The surface this nanobody covers is mostly helical, with hydrophobic side chains and an exposed glycine lying among polar and charged residues, and a short stretch of loop beside them. It belongs to an SRA1/Sec31 domain-containing protein from fabids.

Target sequence: MSHQKSVITTLTRLFNETSEALGGARANPGKKREIEDNSRKIGALFAKLNSGDISRNAADKLVQLCQALDNGDFGTALQIQVLLTTSEWDECNFWLATLKRMIKTRQNVRL

Starting nanobody: QVQLVETGGGLVQAGGSLRLSCATSGFTIRFYVMGWYRQAPGKERELVASIIGEDVAFYADSVKGRFTISRDNAKNTISLEMNSLKPDDTAVYYCNIDNGSPSAPKNWGQGTQVTVSS

Structure prediction before any mutation:
């Protein structure tokens, strides 16, 4: 199983859990627009992973970020998100803020 | 509550085509990653296709290039177009959330049987 498939699996869970945290079908109109924006931004990342159109440096950091998420270590996940912002901005800026917001939303939901 | 109704299965010869449909109620599919799963006799249920947003799709290697997942968010339905079918595609097919977990989601429909004869 490739590292890209494990990243897609973890971020799929993050996206779905974020949608639930925002209210899902019962979300107010602003939260529904946020879910739709998350979908567009994370979908764009997924398309690049699927085509292999992502640098090794960004992919390595995404793998580490997802490993932190899988362990419930949201602090480390956010630190790695900052590394992507400072070192991979030109490649990753389209979805980086969305990824941060989703991690913070998930961090604030007790499971 | 949440209901998933799969239709469109049947018996086809190898090389044939089928189009599966999934009517959903009780939740809004556009807010989730959705998928098609299949379960062959004696095997565990496996995810074969998933879709995020309007059209960003992913496929298991065994079906890539032959299957196409799509969604109609206004009708709250998901479809799976299956071409170049092989006997190994014989299974009961189910739609559900692709929950990004080794654990399967909980709310399953009855599924729709696909049988591919050699």
């Amino acid at each position: 199983m490739s590292h890209q498939k494990s990243v897609i699996t973890t971020l799929t869970r993050l996206f779905n859990e974020t949608s639930e945290a925002l209210g899902g079908a019962r979300a107010n109109p602003g939260k529904k627009r946020e879910i739709e924006d998350n979908s567009r931004k994370i979908g764009a990342l997924f398309a690049k992973l699927n085509s292999g159109d992502i640098s090794r440096n960004a992919a390595d950091k995404l793998v580490q970020l997802c490993q932190a998420l899988d362990n419930g270590d949201f602090g480390t996940a956010l630190q790695i998100q900052v590394l992507l912002t400072t070192s991979e901005w030109d490649e990753c800026n389209f979805w980086l803020a969305t990824l941060k917001r989703m991690i913070k939303t998930r961090q604030n939901v007790r499971l | 509550q949440v209901q998933l109704v799969e239709t469109g299965g049947g018996l086809v010869q190898a090389g044939g085509s089928l189009r599966l449909s999934c009517a959903t109620s009780g939740f809004t599919i556009r807010f989730y990653v959705m998928g098609w799963y299949r379960q062959a006799p004696g095997k565990e249920r496996e995810l074969v296709a998933s879709i995020i947003g309007e059209d960003v799709a992913f496929y298991a290697d065994s079906v890539k290039g032959r299957f196409t997942i799509s969604r109609d968010n206004a009708k709250n339905t998901i479809s799976l177009e299956m071409n170049s079918l092989k006997p190994d595609d014989t299974a009961v097919y189910y739609c559900n959330i692709d929950n990004g977990s080794p654990s399967a989601p909980k709310n399953w429909g009855q599924g729709t049987q696909v049988t591919v004869s050699s």

All structures and binding effects described here are computed predictions, not experimental results. Residues are numbered sequentially along each chain, without an antibody numbering scheme.

At the start, the binder's CDR1 residues F31, Y32 and V33 lie around target N16 and S19. In CDR2, I52, V56 and F58 gather around target F46, while D98 in CDR3 meets target T12 and N16. Each variant changes the template, meaning the best binder so far.

Problem: What does F58I do in CDR2?

Solution: Predicted affinity increases, and F58I enters the template. The phenylalanine rests against target I8, F46 and N50, whereas the smaller isoleucine keeps only N50. Nearby, binder E54 gains contact with target R40, and binder I52 leaves target G43. These contacts do not readily explain the gain.

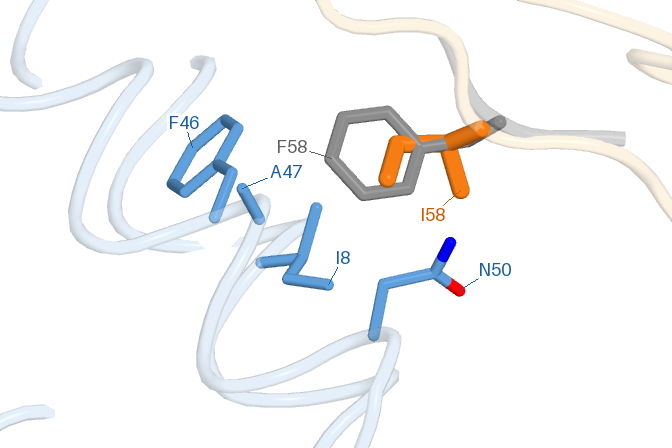
F58I beside target I8, F46, A47 and N50, with the old side chain gray, the new one orange and target residues blue. The close-ups each come from a single predicted structure, whose polar contacts are dashed; a bond that most other predictions lack is treated as absent in the text.

Problem: How does R30S/G100L fare?

Solution: The pair is predicted to be tolerated, with no real gain, so the template stays. Binder R30 gives up its salt bridge to target E36, and L100 loses the glycine's faint contact with target T9, T12 and R13. The salt bridge therefore seems dispensable.

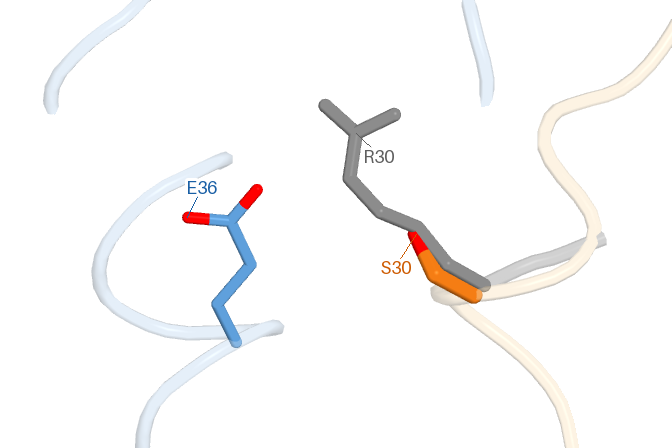
R30S with target E36.

Problem: What follows from R30N/G53L?

Solution: This variant is predicted to bind far worse. The salt bridge to target E36 goes again, and L53 presses against target S39 and R40 in place of the glycine's backbone hydrogen bond to S39. Since the previous variant manages without the bridge, leucine is the likelier cause, though it is not tested alone.

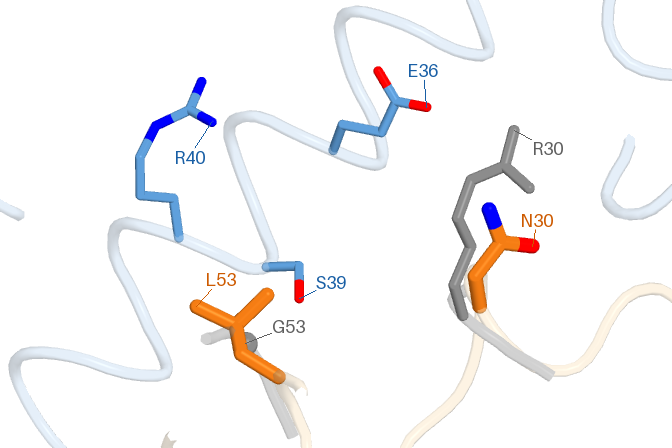
R30N/G53L with target E36, S39 and R40.

Problem: What happens with two new aromatic residues, I52W/D98Y?

Solution: The variant comes out far behind in the prediction. In the template, I52 nestles against hydrophobic target F15, I42 and F46, and D98 touches target T12 and makes a backbone hydrogen bond to N16. The rings may crowd these sites, but the variant cannot be placed reliably, so its contacts are unknown.

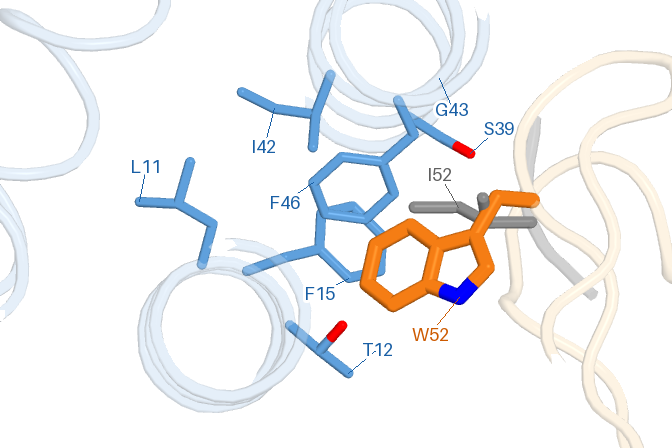
I52W among target F15, I42, G43 and F46.

Problem: Does S103R in CDR3 make a difference?

Solution: Predicted affinity is essentially unchanged, and the template keeps S103. Neither serine nor arginine makes lasting contact with the target, so the added charge appears to have no partner.

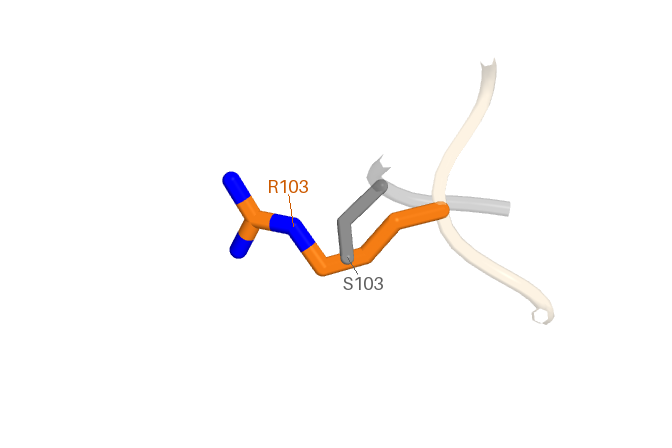
S103R, with no target residue close enough to be drawn.

Problem: How does Y32S/D98Q compare with the template?

Solution: It is predicted to be severely damaging. Binder Y32 lies along target N16, S19 and E20 and hydrogen-bonds to E20, a span that serine is probably too short to cover. No dependable binding arrangement emerges, and the glutamine replacing D98 near target T12 may share the blame.

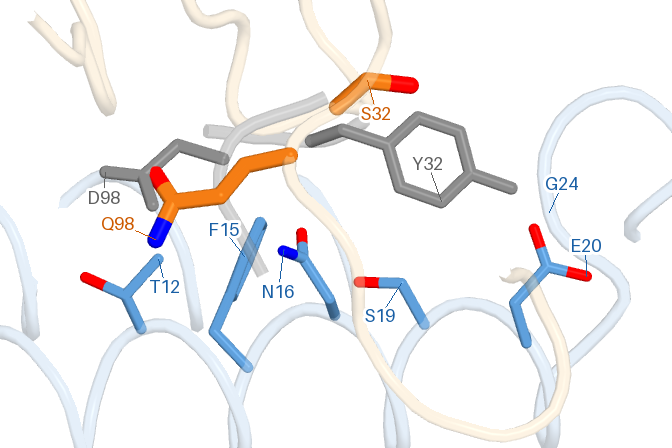
Y32S/D98Q with target T12, N16, S19 and E20.

Problem: What is the effect of the adjacent changes G53N/E54Y?

Solution: Predicted affinity decreases sharply. Binder N53 touches target S39 without the glycine's hydrogen bond, and Y54 replaces an acidic side chain beside positively charged target R40. Binder I52 also loses target F15 and I42, suggesting that the pair shifts CDR2 off its hydrophobic footing. Neither change can be singled out.

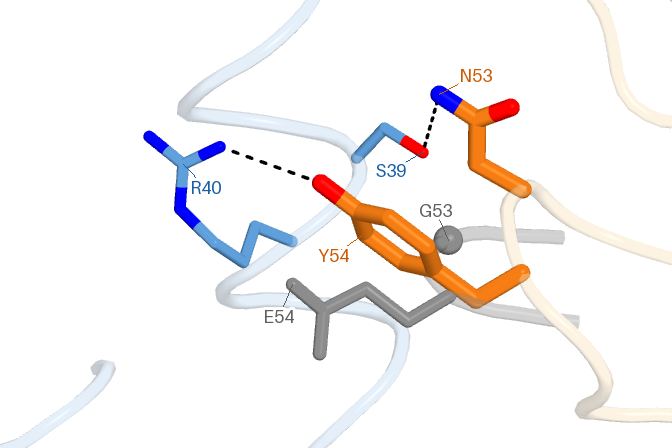
G53N/E54Y with target S39 and R40.

Problem: Where does V56T/D98Q stand?

Solution: It comes out behind in the prediction. Binder T56 keeps the valine's contacts with target G43 and A47, adds F46 and hydrogen-bonds to the G43 backbone. Binder Q98 preserves the aspartate's contacts. The loss is not evident from these interactions, although burying a hydroxyl or removing a charge could carry a cost.

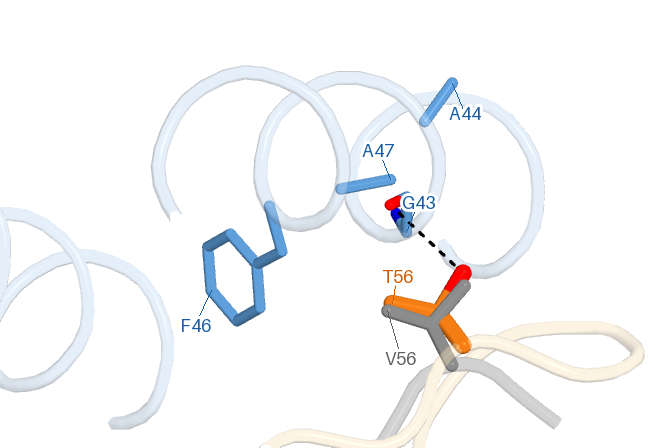
V56T with target G43, A44, F46 and A47.

Problem: What comes of V33Y/N99T?

Solution: The variant is predicted to bind much worse. Binder V33 sits against target T12 and F15, with a backbone hydrogen bond to N16, while binder N99 only grazes the surface. Tyrosine may be too large for the valine's place, but the modelled complex is too uncertain to confirm this.

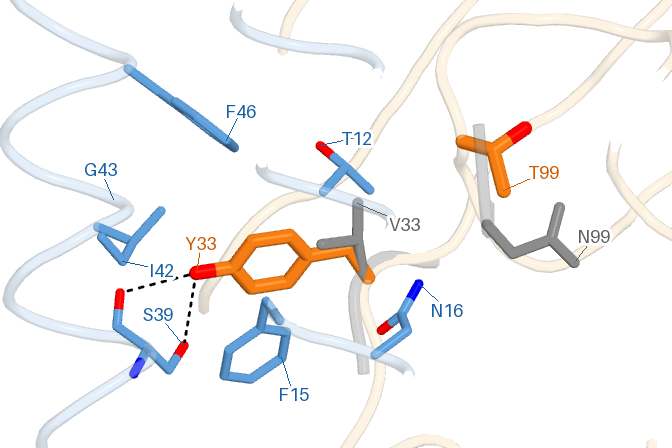
V33Y/N99T with target T12, F15 and N16.

Problem: What does G53F do by itself?

Solution: Predicted affinity decreases steeply. The backbone hydrogen bond to target S39 disappears, and the phenylalanine only brushes that serine. Farther away, binder F31 and Y32 lose packing against target E36 and E20, respectively. A bulky hydrophobic group here seems to disturb the wider fit.

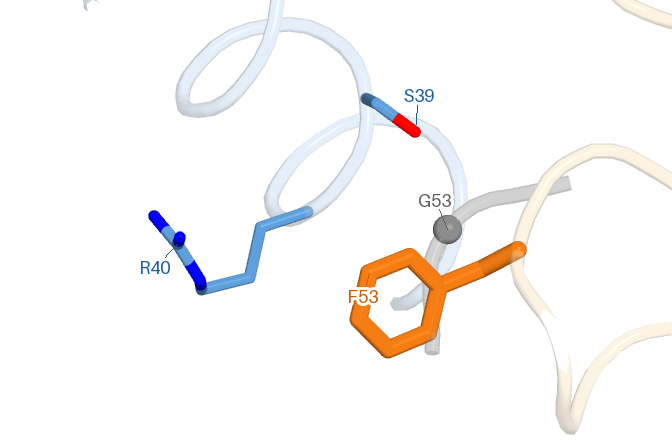
G53F with target S39 and R40.

Problem: How does the design respond to V56P?

Solution: The change is predicted to be highly damaging. Valine covers target G43 and A47, whereas the proline variant has no trustworthy position on the target. Proline restricts the backbone and removes its amide hydrogen, which may distort CDR2.

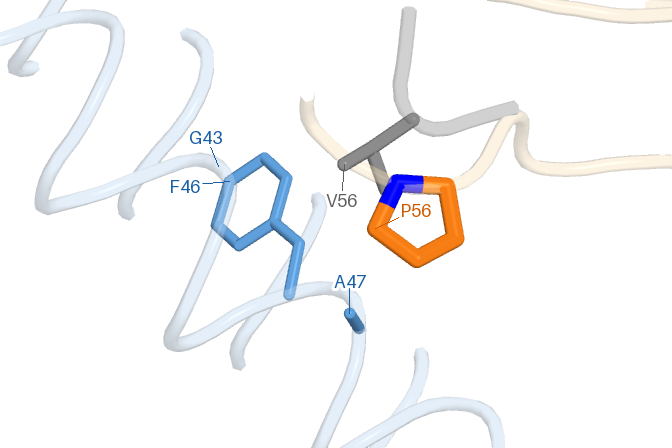
V56P laid onto the template's pose, with target G43, F46 and A47.

Problem: What results from G53Y/E54R?

Solution: This pair falls far behind in the prediction, and its contacts cannot be assigned. A ring replaces the glycine that bonds to target S39, and a positive charge replaces the glutamate beside target R40. Crowding and charge repulsion are both plausible.

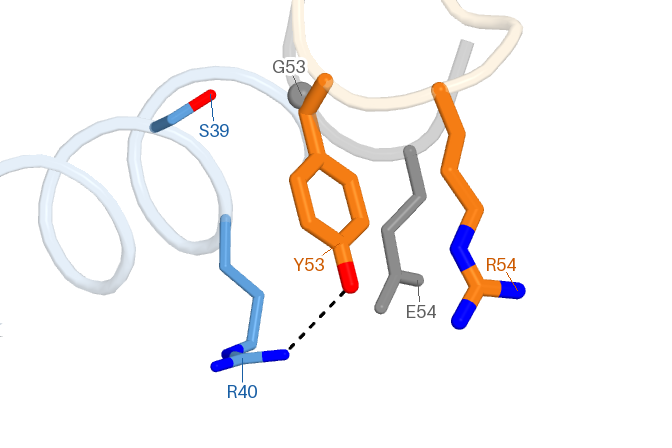
G53Y/E54R with target S39 and R40.

Problem: How does V56K affect the interface?

Solution: The variant is predicted to bind far worse. Lysine still meets target G43 and A47, but neither offers a partner for its charge, so this patch probably suits valine better. Binder E54 also loses contact with target R40.

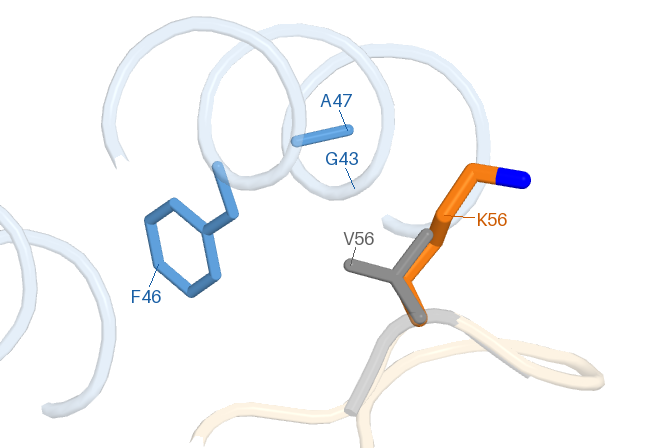
V56K with target G43, F46 and A47.

Problem: What does T28A/Y32G do in CDR1?

Solution: Predicted affinity decreases greatly. Binder T28 only skims target A25 in the template, whereas Y32 supplies broad packing and the hydrogen bond to target E20. Removing the tyrosine is the more likely cause, though there is no reliable structure of this variant's complex to inspect.

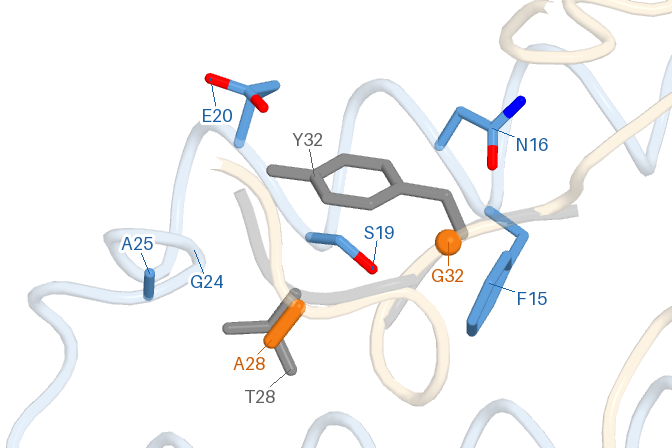
T28A/Y32G laid onto the template's pose, with target N16, S19, E20 and A25.

Problem: What about Y32L alone?

Solution: It is predicted to be strongly damaging. Leucine makes only glancing contact with target F15, N16 and E20, and cannot supply the tyrosine's hydrogen bond. This isolated change suggests that hydrophobicity is not enough, and that the flat ring, its hydroxyl or both matter.

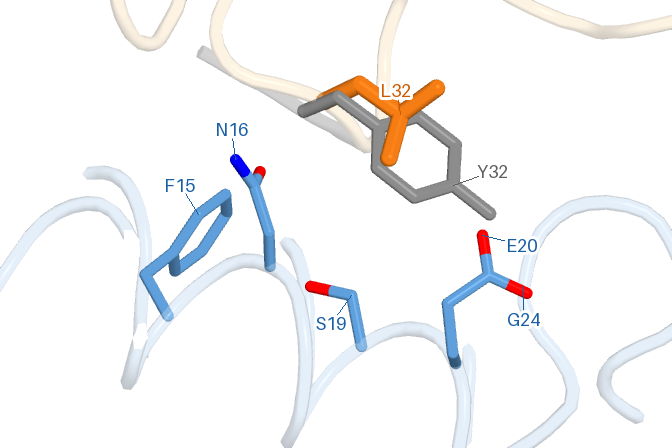
Y32L with target F15, N16, S19 and E20.

Problem: How does F31L/G100I turn out?

Solution: It is predicted to bind worse. Binder L31 retains the backbone hydrogen bond to target S19 and contact with I35, but loses the ring's reach to target G24, A25, K32 and E36. Binder I100 scarcely meets target R13. The reduced coverage at position 31 is a reasonable explanation, though the changes are not separated.

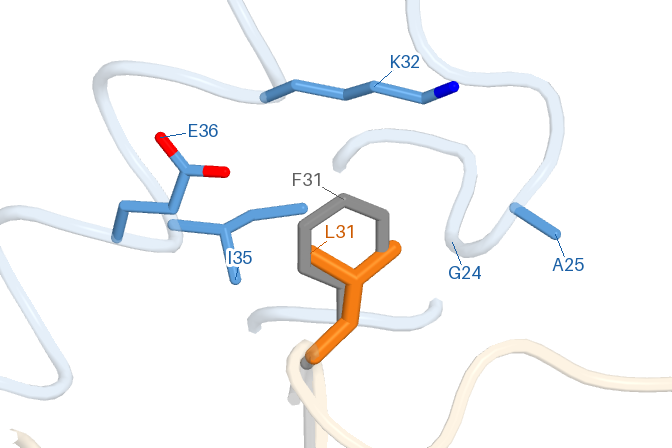
F31L with target G24, A25, K32, I35 and E36.

Problem: What is the result of F31Y/G53N?

Solution: The pair is predicted to be advantageous, and both changes join the template. Binder Y31 keeps the backbone bond to target S19 and the ring's packing against G24, A25, K32 and I35. Binder N53 hydrogen-bonds to both the backbone and side chain of target S39, as suits an amide that can donate and accept. Binder I52 regains target G43, while the salt bridge from binder R30 to target E36 is lost.

The bonds to target S39 may drive the gain, but neither change is isolated. G53N lacks these bonds when paired with E54Y, so its effect appears to depend on the accompanying change.

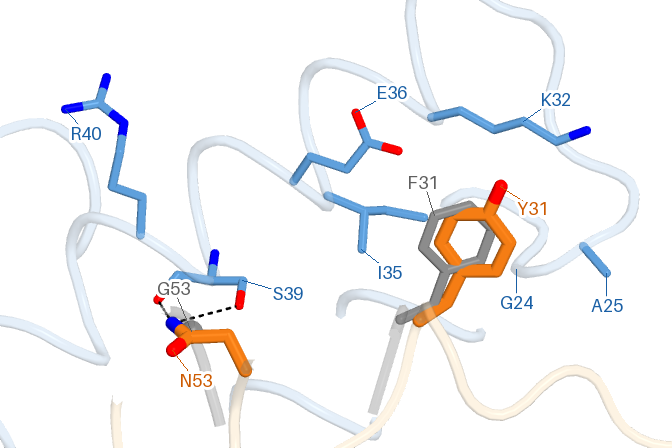
F31Y/G53N with target G24, A25, K32, I35 and S39.

Problem: What happens when I58F restores the original residue in this template?

Solution: Predicted affinity decreases, so I58 stays. Phenylalanine keeps the isoleucine's contacts with target I8 and N50 and adds F46, and binder A57 gains a backbone hydrogen bond to target N50. The contacts again fail to explain the preference, but it holds in both backgrounds.

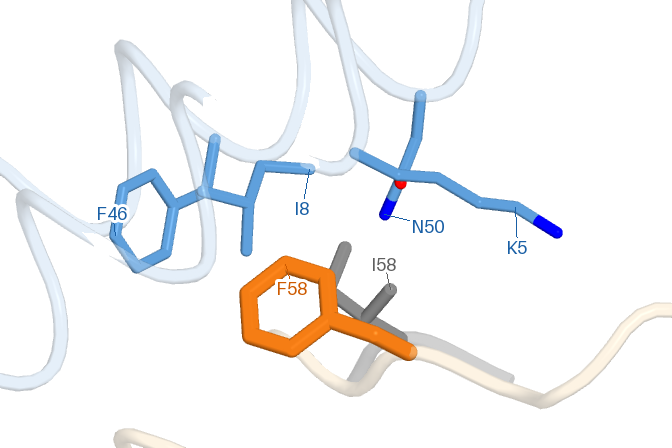
I58F with target K5, I8, F46 and N50.

The best design overall carries F31Y/G53N/F58I. It is predicted to bind far better than the starting nanobody, and its interface is modelled with confidence.

Final sequence: QVQLVETGGGLVQAGGSLRLSCATSGFTIRYYVMGWYRQAPGKERELVASIINEDVAIYADSVKGRFTISRDNAKNTISLEMNSLKPDDTAVYYCNIDNGSPSAPKNWGQGTQVTVSS

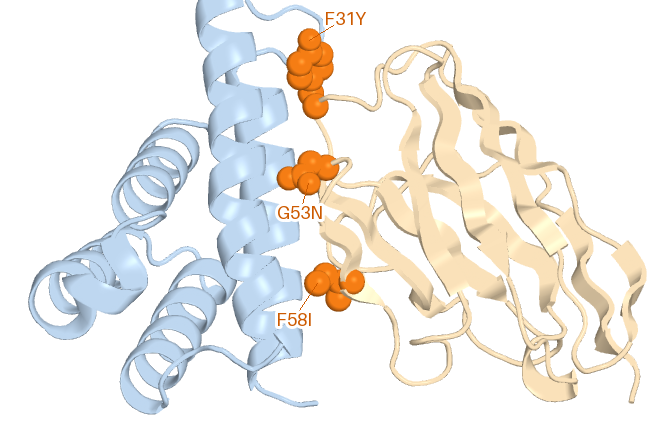
The final complex, with the target pale blue, the binder pale orange and the F31Y/G53N/F58I side chains as orange spheres.

Against this target, the predictions favor an aromatic pair in CDR1: Y31 spreading over target G24, A25, K32 and I35, and Y32 lying along target N16 and S19 while bonding to E20. Binder V33 and D98 hold target N16 through backbone hydrogen bonds. In CDR2, the preference is for branched hydrophobic side chains, with I52 against target F15, I42 and F46, V56 over target G43, and I58 beside target I8 and N50. Binder position 53 does best when it hydrogen-bonds to target S39, as asparagine does alongside Y31.

The predictions argue against bulky hydrophobic residues at binder position 53, smaller replacements for Y32, proline or lysine at 56, and phenylalanine at 58. Leucine at 31 and large rings at 33, 52, 54 or 98 also look unfavorable, although that evidence comes only from paired changes. Binder position 103 and the R30 salt bridge appear to matter little.